A binder to this site on bacterial ribosomal protein uL23 had to satisfy mixed chemistry: a helix and neighbouring loops in which hydrophobic side chains lay among charges and polar backbone groups. Variants of an antibody Fv were ranked against it. All structures came from modelling, and all effects on binding were predicted from those models, not measured.

Target sequence: MKFAEDIIFAPVVSEKTYDLIETSNTYTFMVDPRANKTEIRLAVAGIFDVTVLNVNTANRKGKVKRTGNVVAKRKSSKRAYVTLAAGDSIDIFGV

Starting Fv: VH: EVTLKESGPALVKPTQTLTLTCTFSGFSLSTGAEAVGWIRQPPGKALEWLANIYSKDIKRYNPSLKNRLTISKDTSKNQVVLTMTNMDPVDTATYYCARAYGHVFAVWGQGTMVTVSS VL: DIQMTQSPSSLSASVGDRVTITCLASEDISDMLAWYQQKPGKAPKLLIYAADNLESGVPSRFSGSGSGTDYTLTISSLQPEDFATYYCQQALRTPLTFGGGTKVEIK

Residues were numbered sequentially along each chain. Initially, heavy Y101 in CDR-H3 lay against target M1, F3, L42 and A43, while heavy V104 and light Y49 and E55 gathered around target M1. Heavy R60 formed a salt bridge with target D49, and CDR-L1 met target R41. Each round modified, and was compared with, the best design so far, termed the reference.

In round 1, heavy Y54→N improved the modelled interface greatly and was carried forward. The CDR-H2 tyrosine had rested on target G46, whereas asparagine hydrogen-bonded to the backbone of target G46 and I47. A small amide probably suited this helix end, where backbone groups often lack partners. Heavy K56 and I58 also gained packing against target F48, although heavy E34 approached the like-charged target E5.

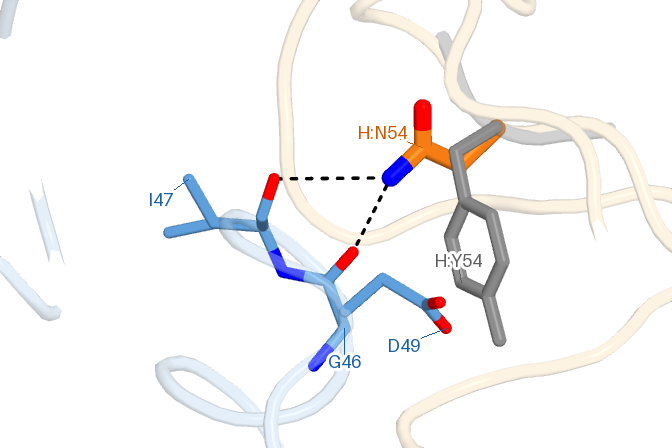
Heavy Y54→N near target G46, I47 and D49, with the old binder laid onto the new pose, the old side chain gray, the new one orange and target residues blue. Here and below, any dashes link polar atoms that lie close in one sampled model; only those that persist from model to model count as bonds in the text.

Round 2, light S30→G, left the modelled interface essentially unchanged, and serine was kept. This CDR-L1 position hydrogen-bonded to target R41 through its own backbone, which glycine did too.

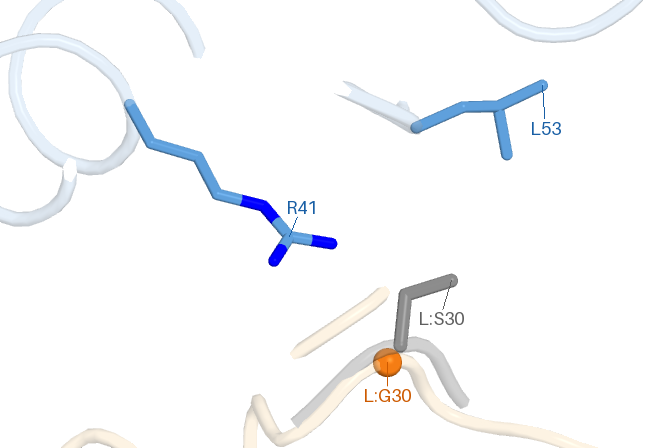
Light S30→G beside target R41 and L53.

With heavy G102→L in round 3, the modelled interface deteriorated sharply. The CDR-H3 glycine had grazed target L42, A45 and G46, and the variant could not be placed reliably. Leucine may have been too bulky so near the helix, and the reference stood.

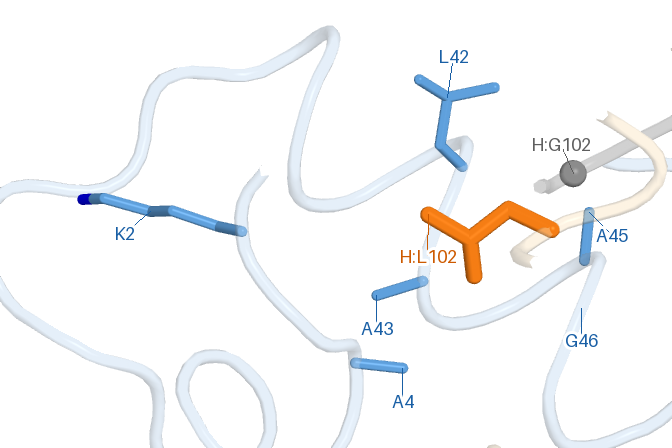
Heavy G102→L with target residues including L42, A45 and G46.

Round 4 introduced light N53→Y, and the modelled interface deteriorated. The CDR-L2 asparagine had only brushed target T38, while tyrosine packed against it and formed a hydrogen bond. These added contacts did not explain the decline, and asparagine stayed.

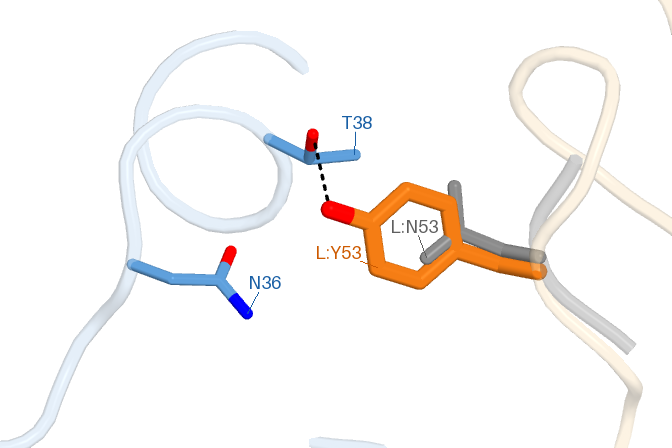
Light N53→Y near target N36 and T38.

Round 5 combined heavy I58→Y/heavy R60→H/light N53→L; the modelled interface deteriorated severely, and the set was dropped. In the reference, heavy I58 had touched target F48 and D49, and heavy R60 had paired with that aspartate. Histidine, shorter and mostly neutral, would probably forfeit the salt bridge, but no dependable pose emerged and no single substitution could be blamed.

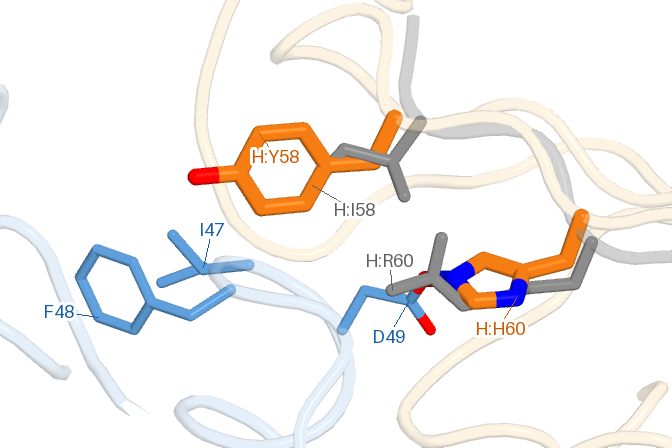
Heavy I58→Y/heavy R60→H beside target I47, F48 and D49.

Heavy A106→I, in round 6, made no appreciable difference to the modelled interface and was not retained. Both side chains at this CDR-H3 position made only marginal contact with target M1, so the extra carbons apparently added little.

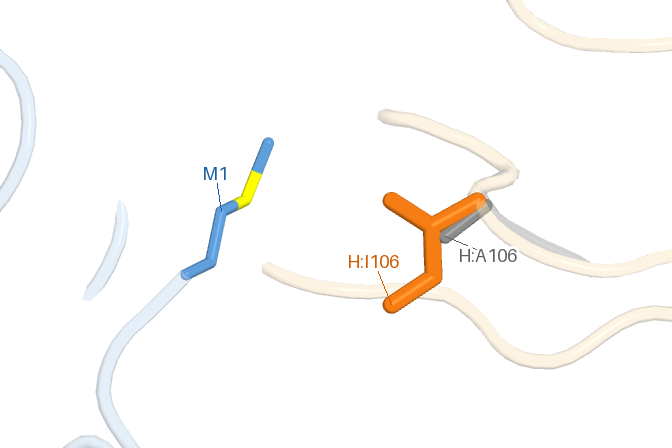
Heavy A106→I near target M1.

In round 7, heavy G32→I/heavy G102→D/heavy A106→Y caused a large deterioration of the modelled interface and was discarded. The original residues had lightly touched target I47, the L42–G46 helix face and M1, respectively. Added bulk or a carboxylate against nonpolar surface could have been responsible, but the variant's placement was too uncertain to tell.

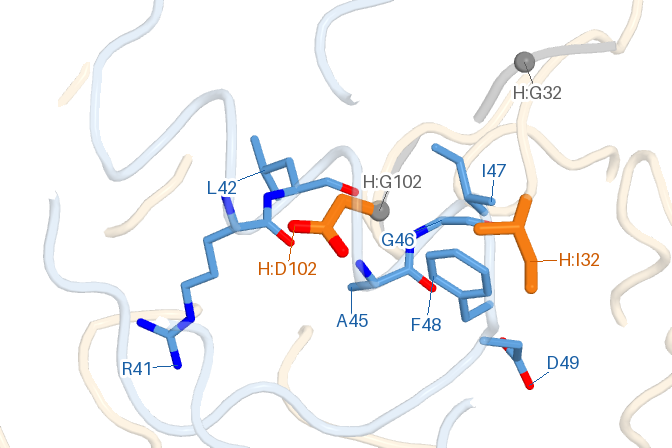
Heavy G32→I/heavy G102→D, with the variant laid onto the earlier design's pose, near target L42, A45, G46 and I47.

Round 8 introduced light S30→Y, which improved the modelled interface and entered the reference. The backbone hydrogen bond to target R41 persisted, and the ring reached target L53, plausibly covering hydrophobic surface beyond the range of serine or glycine. Elsewhere, heavy R99 gained contact with target F3, and heavy Y101 bonded to the backbone of target A4.

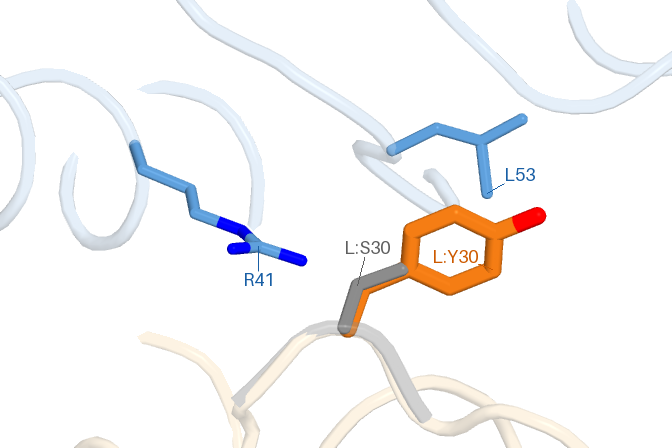
Light S30→Y beside target R41 and L53.

After heavy K56→T/heavy G102→W/light N53→Q in round 9, the modelled interface deteriorated greatly, and the reference was kept. No credible pose was obtained. Tryptophan may have crowded the helix, and threonine may have lost the lysine's packing on target I47 and F48, but the effects were not separable.

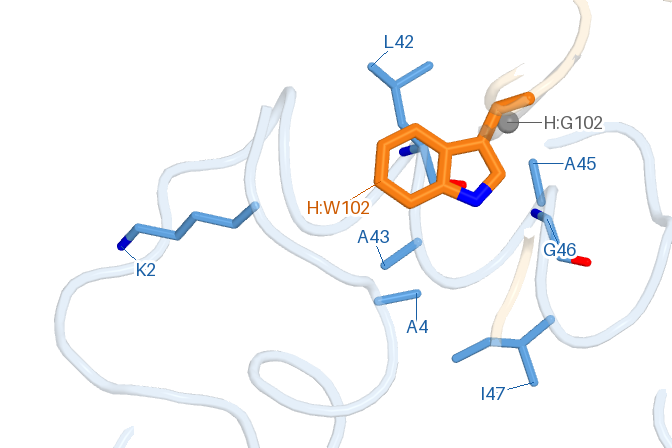
Heavy G102→W with target residues including L42, A43, A45 and G46.

Round 10 combined heavy V104→I/light M32→E/light L92→T, and the modelled interface deteriorated markedly, so none was kept. Heavy I104 still touched target M1, light E32 added a salt bridge with target R41, and light T92 added a backbone hydrogen bond to target T51. However, packing was lost between heavy K56 and target F48, and between light R93 and target T51. The new polar contacts perhaps failed to repay the cost of shedding water and replacing two hydrophobic side chains.

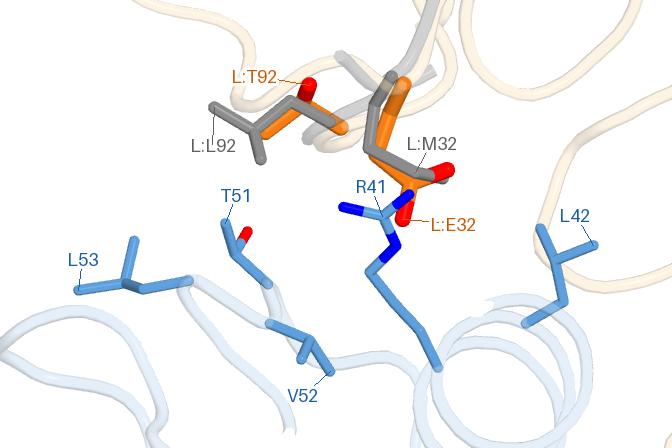
Light M32→E/light L92→T near target R41, L42 and T51.

In round 11, heavy I58→Y alone made the modelled interface deteriorate, and isoleucine remained. Either residue lay against target F48 and D49, but with tyrosine, heavy K56 no longer touched target F48. The larger ring may have disturbed the fit of CDR-H2.

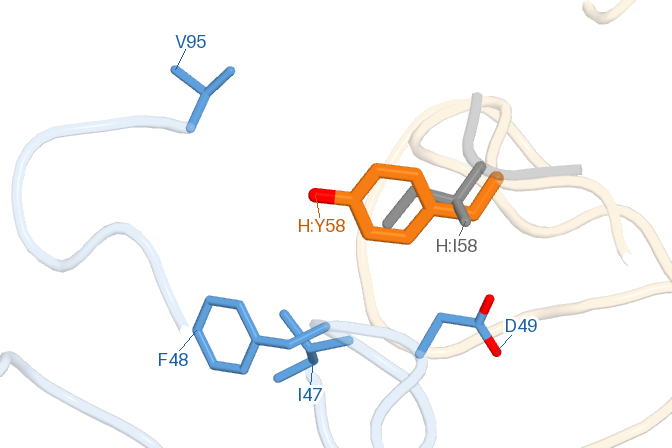
Heavy I58→Y with target I47, F48, D49 and V95.

With light T94→S in round 12, the modelled interface held steady and the reference did not change. Neither residue at this CDR-L3 position made lasting contact with the target.

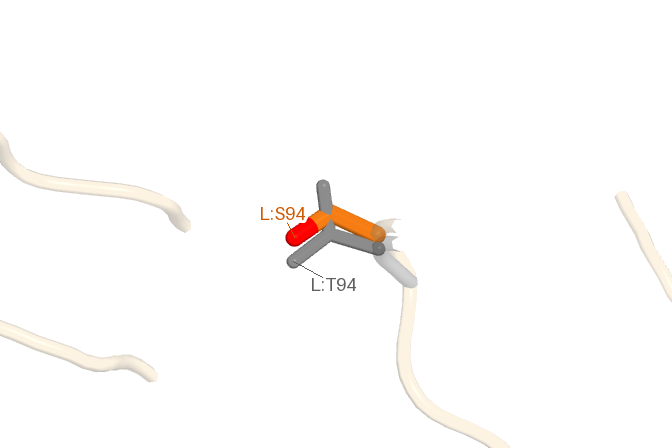
Light T94→S, with no target residue close enough to be drawn.

Round 13, light R93→N, had a neutral effect on the modelled interface and was not adopted. Asparagine touched target T51 as arginine had, suggesting that the positive charge mattered little.

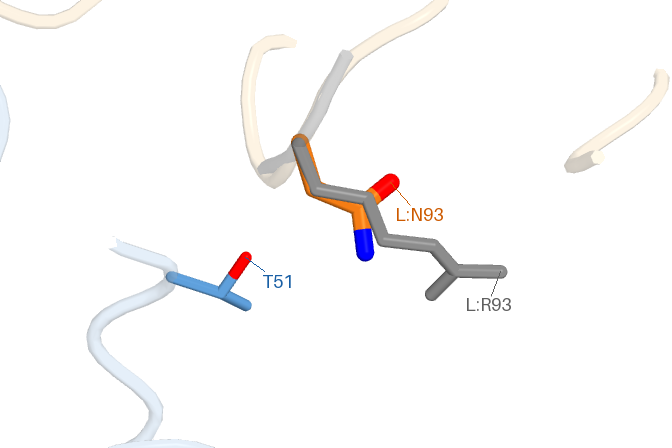
Light R93→N beside target T51.

Light R93→S, in round 14, left the modelled interface much as it was. Even serine maintained contact with target T51, so side-chain length also seemed unimportant. Arginine stayed in the reference.

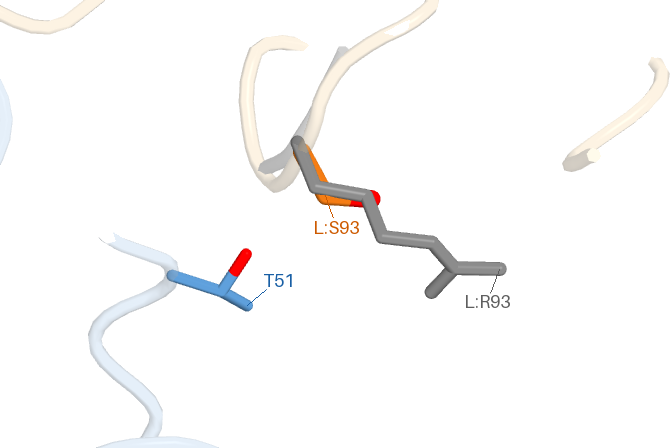
Light R93→S beside target T51.

Round 15 brought light M32→S/light N53→T/light L92→K, and the modelled interface deteriorated steeply. The variant had no reliable pose and was set aside. Serine may have surrendered methionine's packing on target R41, and lysine put a charge where leucine had met target T51, but neither effect was isolated.

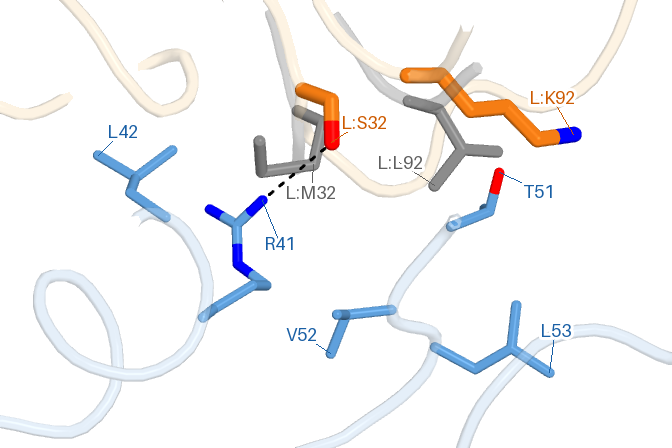
Light M32→S/light L92→K near target R41, L42 and T51.

Round 16 combined heavy R99→F/heavy G102→T/light M32→W; the modelled interface improved, and all three were carried forward. Heavy F99 kept the contact with target F3, now between aromatic residues, and heavy T102 settled against target L42 and A45. Whereas methionine had packed only on target R41, light W32 also covered target L42 and A45 and hydrogen-bonded to the backbone of target V52.

The pose shifted as well. Heavy K56 now bonded to the backbone of target G46 and I47, and heavy Y101 to target E5. Heavy A33 left target A43 and I47, while heavy E34 no longer lay close to target E5. The gain could be assigned only to the set.

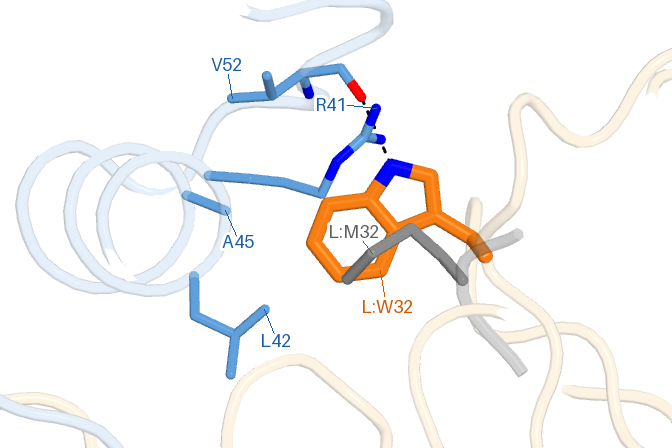
Light M32→W with target R41, L42, A45 and V52.

In round 17, light W32→M made the modelled interface deteriorate greatly, and tryptophan was retained. Without the indole's broad face on the helix and its hydrogen bond to target V52, no trustworthy pose remained. Tryptophan therefore appeared necessary alongside heavy F99 and T102, although it was never tested without them.

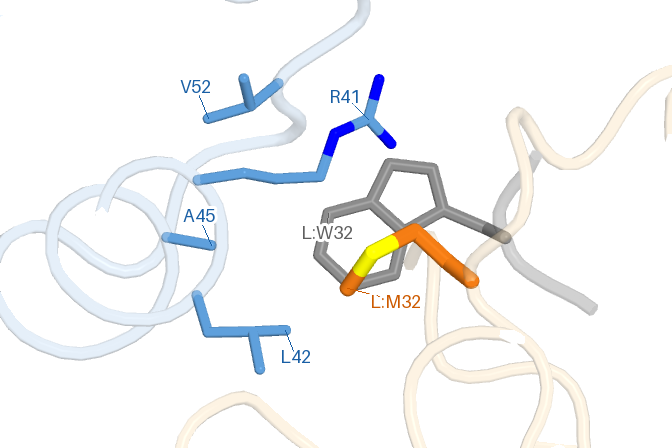
Light W32→M with target R41, L42, A45 and V52.

Round 18 introduced heavy A106→F; the modelled interface deteriorated, and alanine stayed. Alanine had by then packed against target M1, whereas phenylalanine met target F3. Heavy E34 lost contact with target F3, heavy Y101 exchanged target M1 for G46, and heavy K56 lost its bond to target G46. Heavy E34 also returned near target E5. The ring seemed to displace its neighbours.

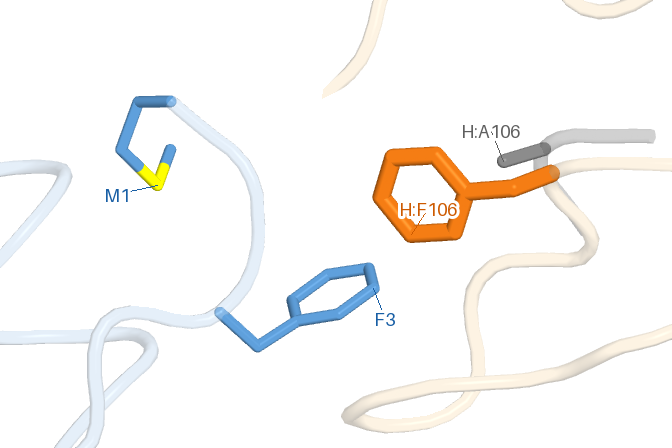
Heavy A106→F near target M1 and F3.

The best design was that of round 16, carrying heavy Y54→N/heavy R99→F/heavy G102→T/light S30→Y/light M32→W. Its interface was confidently modelled and ranked far above that of the start.

Final Fv: VH: EVTLKESGPALVKPTQTLTLTCTFSGFSLSTGAEAVGWIRQPPGKALEWLANINSKDIKRYNPSLKNRLTISKDTSKNQVVLTMTNMDPVDTATYYCAFAYTHVFAVWGQGTMVTVSS VL: DIQMTQSPSSLSASVGDRVTITCLASEDIYDWLAWYQQKPGKAPKLLIYAADNLESGVPSRFSGSGSGTDYTLTISSLQPEDFATYYCQQALRTPLTFGGGTKVEIK

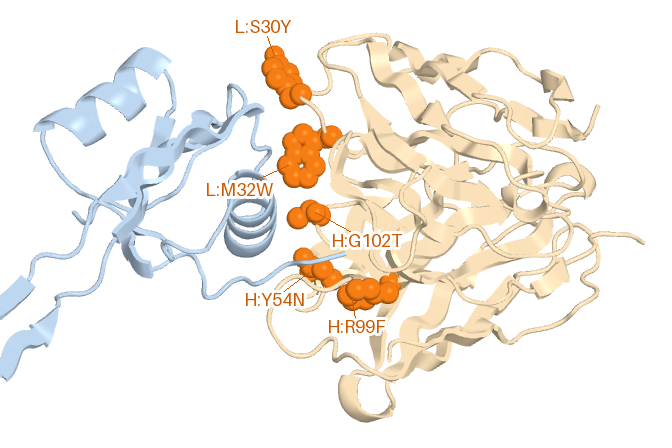
The final complex, with the target pale blue, the binder pale orange and side chains differing from the start as orange spheres.

Overall, the predictions favored aromatic packing combined with hydrogen bonds to the target backbone. Light W32 covered target R41, L42 and A45, light Y30 reached target L53, and heavy F99 and Y101 met target F3. Heavy V104 and A106 and light Y49 and E55 surrounded target M1. Near the helix end, the models preferred a small amide to a ring at heavy 54, although heavy K56 supplied the backbone bonds in the final pose. Aliphatic heavy I58 and cationic heavy R60 engaged target D49, and light L92 rested on target T51.

The predictions disfavored aromatic rings at heavy 58, heavy 106 and light 53, and combinations placing polar or charged residues at light 32 and 92. At heavy 102 they accepted glycine, or threonine in the company of heavy F99 and light W32, whereas every variant with a bulkier or charged residue there fared far worse. Light 93 and 94 tolerated the small polar replacements tried.